# Fitting a nanobody to a CdiI immunity protein

The site on this Phyllobacterium CdiI immunity protein domain-containing protein posed a mixed chemical problem. Nonpolar and aromatic side chains lay beside acidic loops and exposed backbone, so a binder had to cover greasy surface while giving the neighboring polar groups partners to replace water.

Target sequence: MKIPPEFPELCVWFDPQILAVSPEVEDEFDFALKHVTPQQQQVIKHFILDVLENVHDSKELNRIWQGANSNTRFDSDDGIRMYLEEIVRRID

Starting nanobody (VHH): ELQLVESGGGLVQAGGSLTVSCAASGFTSDKYIDHWSRQAPGKERELVATINSQGLTSYADTVKGRFTISRDNAKNTLYLQMNSLKPEDTAMYYCARTELRRGSTVYWGQGTQVTVSG

Structure prediction before any mutation:
Amino acid sequence: MKIPPEFPELCVWFDPQILAVSPEVEDEFDFALKHVTPQQQQVIKHFILDVLENVHDSKELNRIWQGANSNTRFDSDDGIRMYLEEIVRRID
Amino acid sequence: ELQLVESGGGLVQAGGSLTVSCAASGFTSDKYIDHWSRQAPGKERELVATINSQGLTSYADTVKGRFTISRDNAKNTLYLQMNSLKPEDTAMYYCARTELRRGSTVYWGQGTQVTVSG
């Protein structure tokens, strides 16, 4: 599955190292989403919905996340899916 | 009443392994980031490894592939497994929790010394 460039532009902001030292951040999803435009958010939403529907293989899920944010790793596939679901929920 | 207590530090030979632990108590927020930082004498404190409440992890380049951060939520305990230790890993290791809320508060433990010889 091809990863659109808008996805890494969002996902780099989920790095806990950034968040751990960023004062005034109350919610990591709101923080990340403010860095992309509404048009970019729609590209990201469509991509994520495609991933959630069609990608069931753990290896491919990890490849997609690593392609978007090579500095971070989830400790389970459930974590990746939960994040992807929450991102979609936050985008109208 | 909020506490972070590190343990498990000690002396280890270069190439060896060590796990340090951090017991957390009194915390009620579900929006937080746990982290390990280290400080060697005469150096600034360095963020080493992080894990957020959802299990997303990140590491400093200097420890990637050698260190693993993990958390046991049932025990409220944070771990740092350190493998392939080098003399330059010698430092006081601190666990910390940053709570994500207005004013983003960081709580620090007292530290545990890790010394790598050889």

Every structure here was computed, and every binding outcome was inferred from those models rather than measured. Residues are numbered sequentially along each chain, not by an antibody scheme.

In the starting model, the nanobody's second binding loop, CDR2, ran along target residues N71 to D75 and reached target P16 and Y83. CDR1 met target P16, L19, A20 and D27, while CDR3 lay along the target from A20 to E26. Each candidate was made from and compared with the template, the best design up to that point.

## CDR2 and the edge of the acidic loop

T50W came out behind in the prediction. The small CDR2 threonine had rested against target P16 and Q17, and the tryptophan version could not be placed with confidence. An indole ring was probably too bulky for a position so close to the target helix.

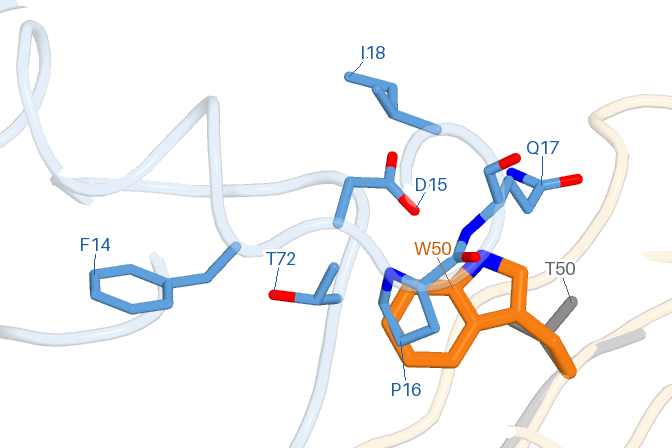
T50W laid onto the template's pose near target P16 and Q17, with the old side chain gray, the new one orange and target residues blue. In every panel, a dashed line is a polar contact in that particular model; the text counts only contacts that most of the models share.

Q54N was predicted to diminish binding. The glutamine, also in CDR2, had leaned on target Y83. Asparagine kept the amide on a side chain one carbon shorter, but no reliable pose emerged, and the contacts did not explain the loss.

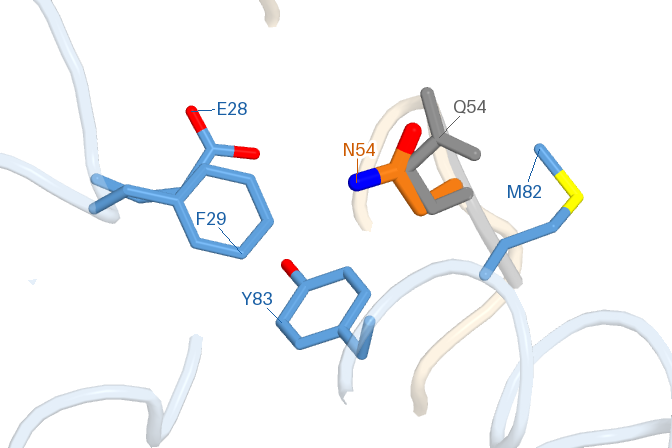
Q54N superimposed on the template's pose beside target E28, F29, M82 and Y83.

K31R/S58P fell behind the template in the prediction, with no dependable pose. In CDR1, K31 had formed a salt bridge with target D27, while S58 in CDR2 had hydrogen-bonded to target D15, Q17 and N71. Proline removed the hydroxyl and constrained the backbone, a plausible cost, though either change could have been responsible.

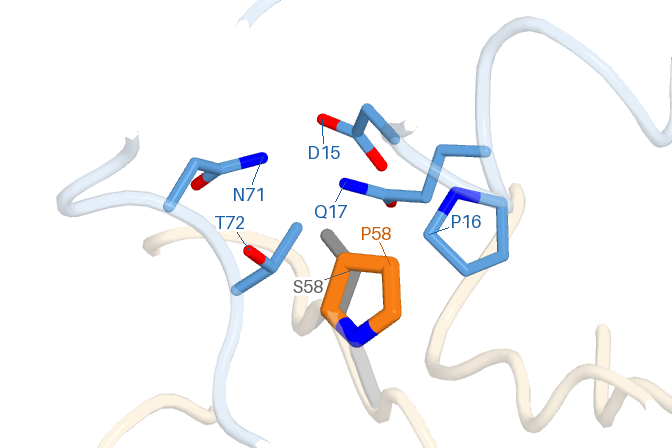
S58P laid onto the template's pose near target D15, Q17 and N71.

With G55L, modelled binding weakened. This CDR2 glycine had made a main-chain hydrogen bond with the backbone of target D75, and the candidate's placement was uncertain. Glycine's unusual backbone freedom may have allowed that bond, whereas leucine could have strained or crowded the turn.

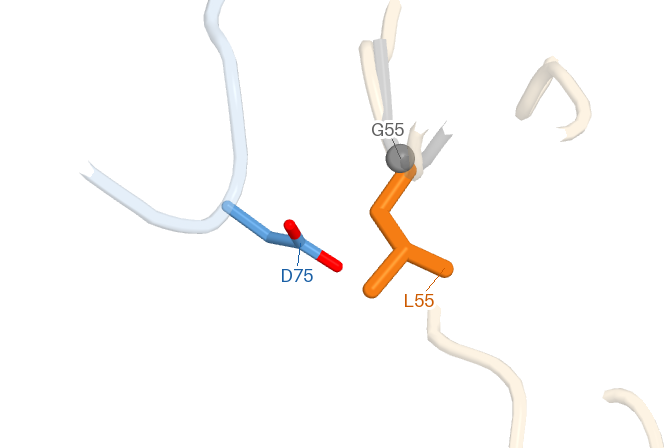
G55L overlaid on the template's pose next to target D75.

K31A/L100V came out behind in the prediction. Alanine removed the charge that had paired with target D27, and valine shortened a CDR3 side chain that had lain against target E26. Both could have loosened the hold on the acidic loop, but no trustworthy pose emerged and their effects were not separated.

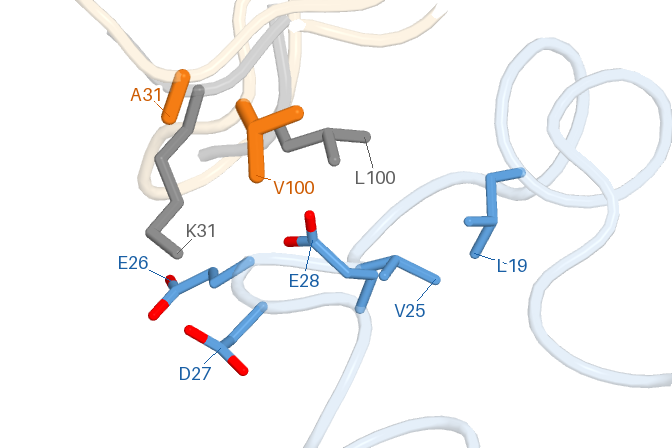
K31A/L100V laid onto the template's pose along target V25, E26, D27 and E28.

K31R alone lowered predicted binding and left the pose unresolved. The lysine had sat between an attractive partner, target D27, and a like charge, target R90. Arginine preserved the charge, so its length or broader head may have mattered. This result also meant that proline need not have caused the earlier K31R/S58P loss.

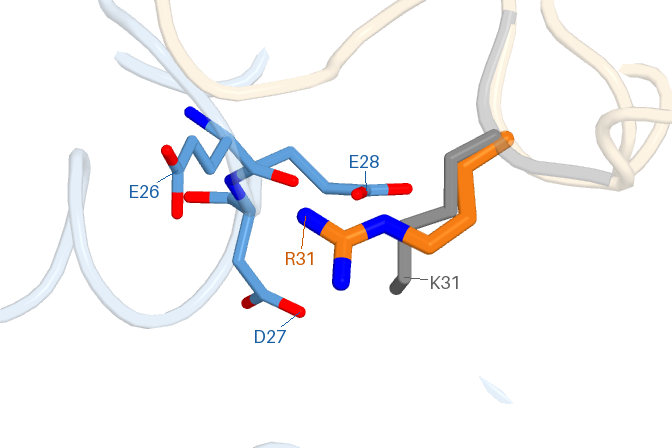
K31R superimposed on the template's pose near target E26, D27 and E28.

## The backbone pairing and its neighbors

T57I came out far ahead in the prediction and became the template. The CDR2 threonine had paired backbone to backbone with target R73 and offered a side-chain hydrogen bond to the same residue's main chain. Isoleucine kept the pairing and exchanged the hydroxyl bond for packing against target R73. It probably helped by retaining a strand-friendly branched shape while adding nonpolar surface.

Elsewhere, binder H35 gained contact with target A20, binder Q54 with target M82, and binder S58 with target P16. The backbone of binder R102 lost its hydrogen bond to target E26. The benefit may therefore have included a resettling of the wider interface.

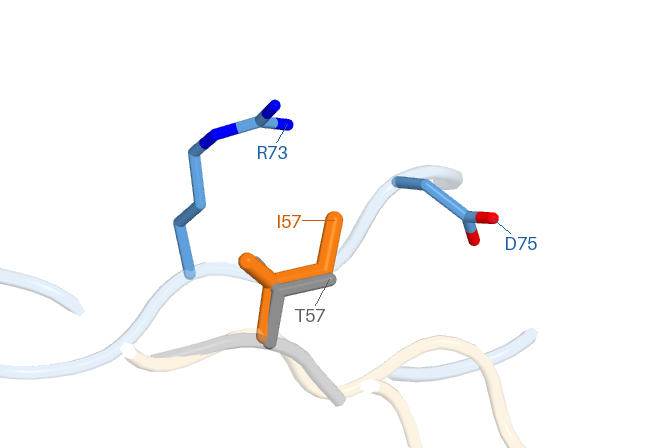
T57I beside target R73 and D75.

I57E was predicted to diminish binding sharply. A glutamate near target R73 might have promised a salt bridge, but no convincing complex formed. It gave up the isoleucine's nonpolar packing and brought negative charge near target D75, either of which could have outweighed that attraction.

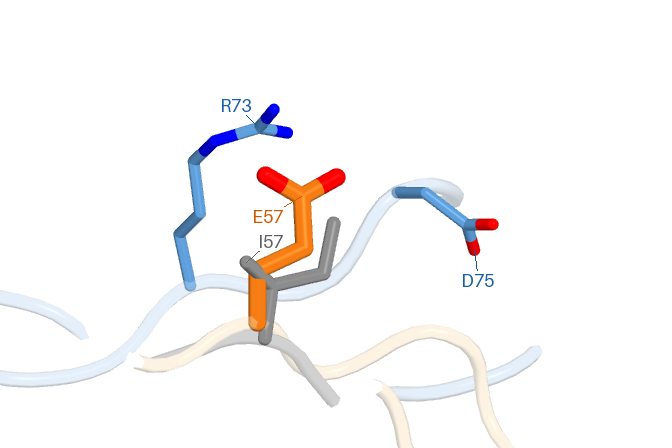
I57E laid onto the template's pose beside target R73 and D75.

G55V/T98G landed far behind in the prediction, without a secure pose. Binder G55 had bonded to the backbone of target D75, and T98 in CDR3 had both touched target A20 and hydrogen-bonded to its backbone. Valine may have distorted the turn, as suspected for leucine, while glycine erased the threonine's side chain. The loss could not be assigned to either alone.

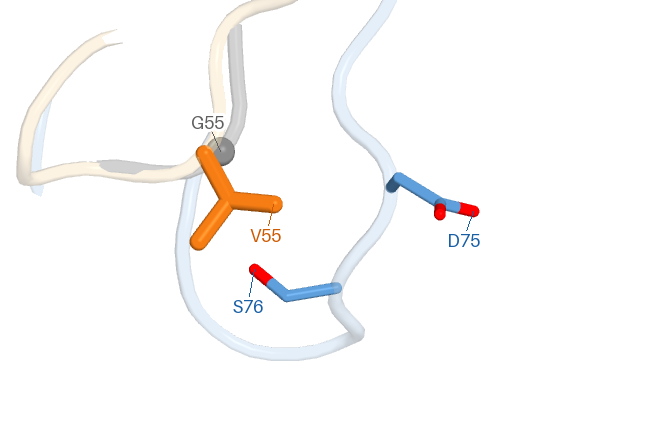
G55V near target D75 and S76.

For S58Y, the computed loss of binding was large. In this template the serine had nestled against target P16 and Q17, hydrogen-bonding to the latter. Tyrosine also carried a hydroxyl, but at the far end of a ring that probably did not fit; the model found no reliable arrangement for the complex.

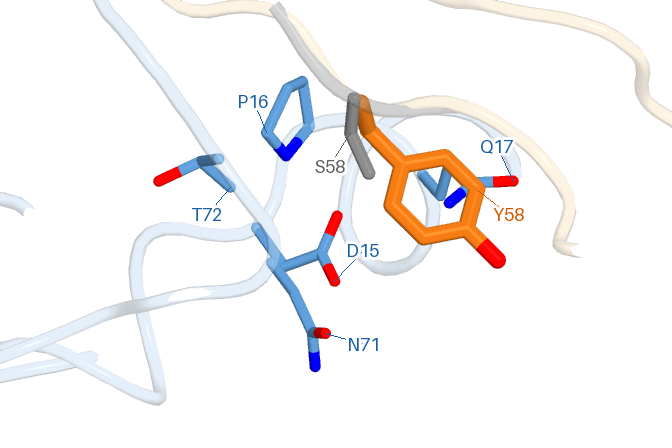
S58Y overlaid on the template's pose among target D15, P16, Q17 and N71.

## The CDR3 tip and the aromatic pocket

R101Y/R102G came out behind in the prediction. Neither CDR3 arginine had held a steady target contact in the template. Afterward the tyrosine found none, and the glycine only grazed target E26. Direct contacts did not explain the result, although lost positive charge near an acidic surface or a floppier loop might have contributed.

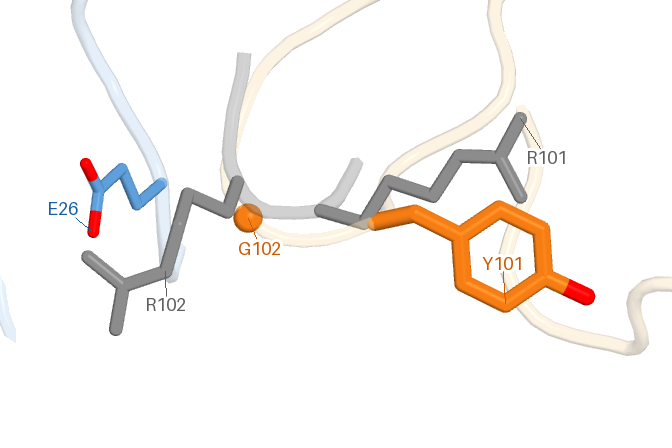
R101Y/R102G with target E26.

L56I greatly reduced predicted binding. The CDR2 leucine had occupied a pocket lined by target P16, W65, T72, F74 and Y83, and its isomer yielded no confident placement. Size and greasiness were essentially unchanged, so moving the branch closer to the backbone probably spoiled the fit.

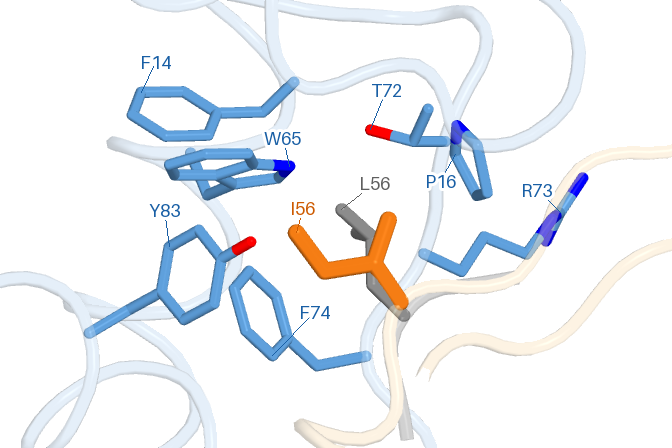
L56I among target F14, P16, W65, T72, F74 and Y83.

L56I/I57A trailed the template by a wide margin in the prediction, and its pose was uncertain. Besides reshaping the pocket residue, it trimmed away most of the side chain that had lain on target R73. Because L56I alone had caused a large loss, the alanine's own cost remained unknown.

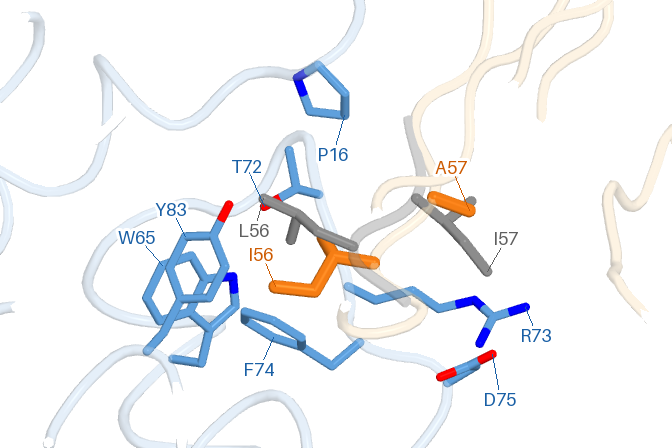
L56I/I57A laid onto the template's pose near target W65, R73, F74 and Y83.

## Around target E28 and Y83

K31R/R102D came out about level in the prediction, so the template stayed. Like the lysine in this template, binder R31 formed salt bridges with target D27 and E28. It also pressed against target D27 and no longer showed the close approach to target R90. Binder D102 merely brushed target E26.

K31R alone had lost ground earlier, so the I57 background or the accompanying change may have offset its cost. The tolerated charge reversal at binder position 102 also argued against charge alone explaining R101Y/R102G.

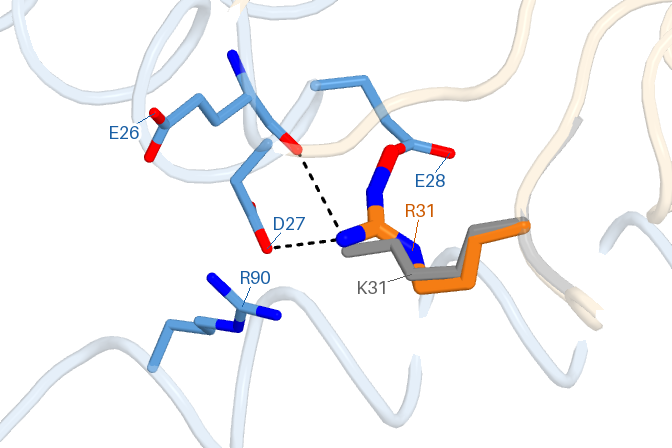
K31R with target E26, D27, E28 and R90.

Q54N/Y59F was predicted to boost binding, and both CDR2 changes entered the template. Asparagine kept the glutamine's packing against target M82 and Y83 and added hydrogen bonds to target E28 and Y83. Binder N52 also gained a bond to target E28, and binder I51 and I57 settled against target D75, although binder L56 lost contact with target W65.

Binder position 59 only skimmed the target with either ring. The contacts thus pointed toward the shorter amide, but this paired change could not establish its contribution.

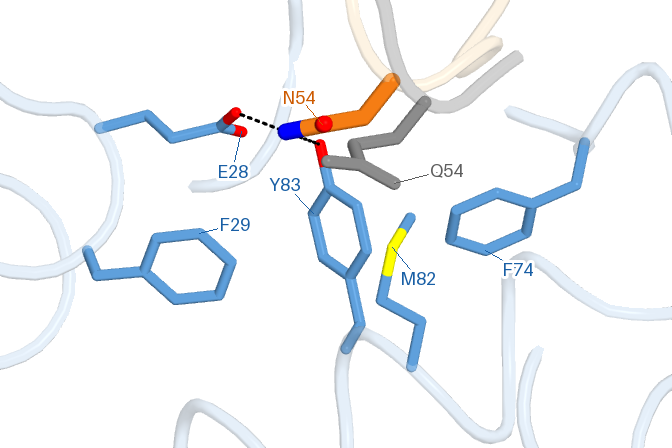
Q54N among target E28, F29, F74, M82 and Y83.

## The CDR3 flanks and the CDR2 turn

T98A/R101Y came out far behind in the prediction, with no settled pose. Binder T98 had packed against target A20 and bonded to its backbone, whereas binder R101 had only glanced off target V25 and E26. Losing the threonine hydroxyl was a plausible cause, but R101Y had also appeared in an earlier losing pair, and neither change was tested alone.

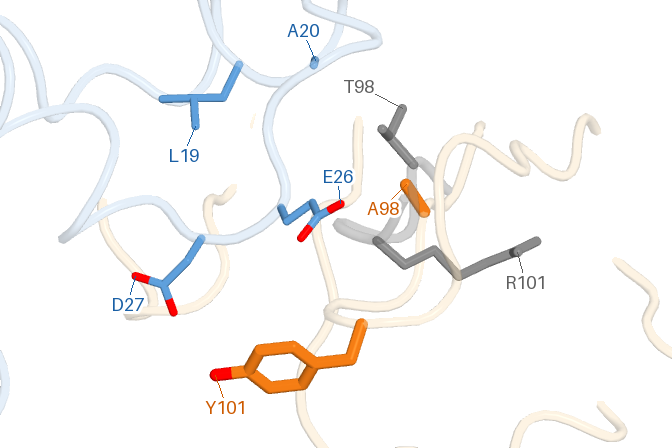
T98A/R101Y superimposed on the template's pose near target L19, A20, E26 and D27.

S104V diminished modelled binding. The CDR3 serine had hydrogen-bonded to the backbone of target V25, and valine instead leaned on target P23. Binder L56 regained target W65, but binder K31 lost its salt bridge to target D27, binder I51 its packing on target D75, and binder N52 its bond to target E28. The hydroxyl may have helped hold an alignment that nonpolar contact could not.

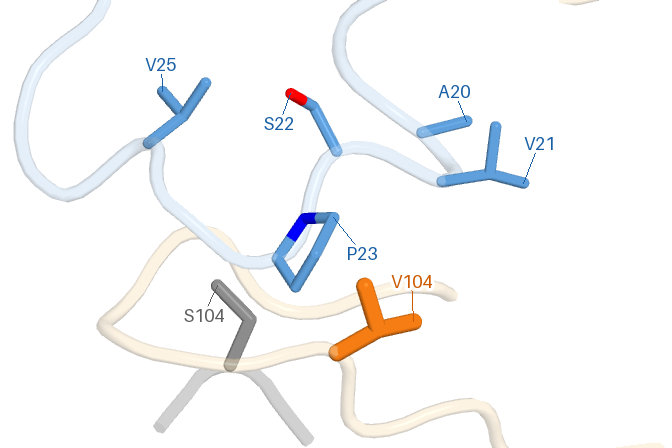
S104V near target A20, P23 and V25.

The reversion N54Q came out behind in the prediction. Glutamine still rested on target M82 and Y83 but lacked the hydrogen bonds to target E28 and Y83. Binder N52 let go of target E28 and binder I51 of target D75, while binder L56 regained target W65. This isolated a benefit of asparagine when binder I57 and F59 were present. Since Q54N had lost ground in the starting design, its value apparently depended on its neighbors.

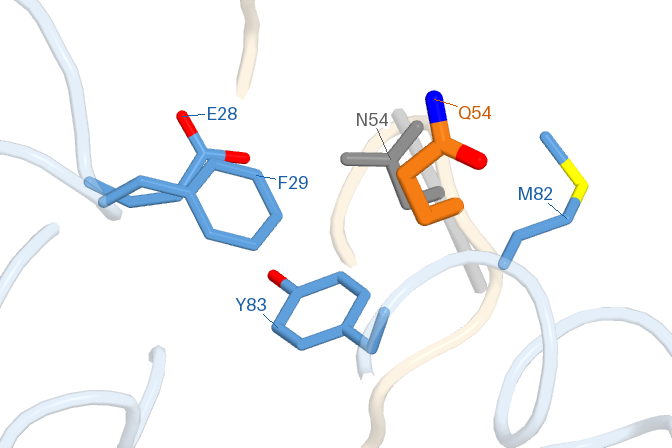
N54Q beside target E28, F29, M82 and Y83.

## The whole interface

The best design overall carried Q54N/T57I/Y59F. It came out far ahead of the start in the prediction, with a confidently modelled interface.

Final sequence: ELQLVESGGGLVQAGGSLTVSCAASGFTSDKYIDHWSRQAPGKERELVATINSNGLISFADTVKGRFTISRDNAKNTLYLQMNSLKPEDTAMYYCARTELRRGSTVYWGQGTQVTVSG

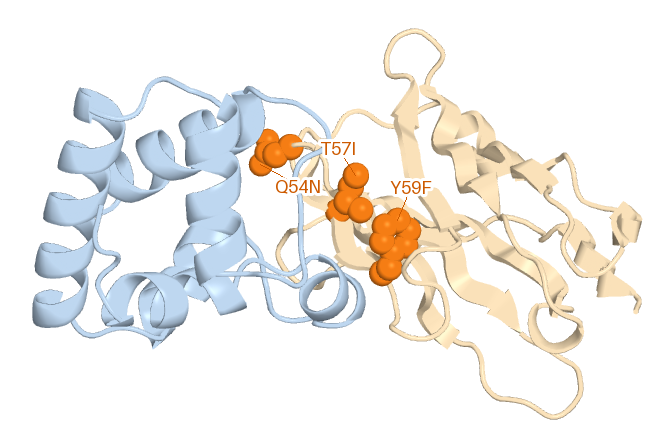
The final complex, with the target pale blue, the binder pale orange and the side chains changed by Q54N/T57I/Y59F as orange spheres.

The predictions favored a binder built around a closely fitted CDR2. They preferred glycine at 55 for backbone pairing with target D75, leucine at 56 in the aromatic pocket, and nonpolar isoleucine at 57 against target R73. In that setting, short amides at binder positions 52 and 54 bonded to target E28 and Y83, while small hydroxyl-bearing residues at 50 and 58 suited the surface around target P16 and Q17. Binder F59 had no demonstrated benefit of its own.

Around that core, the favored models kept a positive side chain at binder position 31 near target D27, and hydroxyls at 98 and 104 facing target backbone. The evidence for needing the charge at 31 or the hydroxyl at 98 came only from paired changes and contacts. On the binder, the predictions argued against large rings at 50 or 58, bulky side chains at 55, isoleucine at 56, glutamate at 57, and trading the hydroxyl at 104 for a nonpolar group.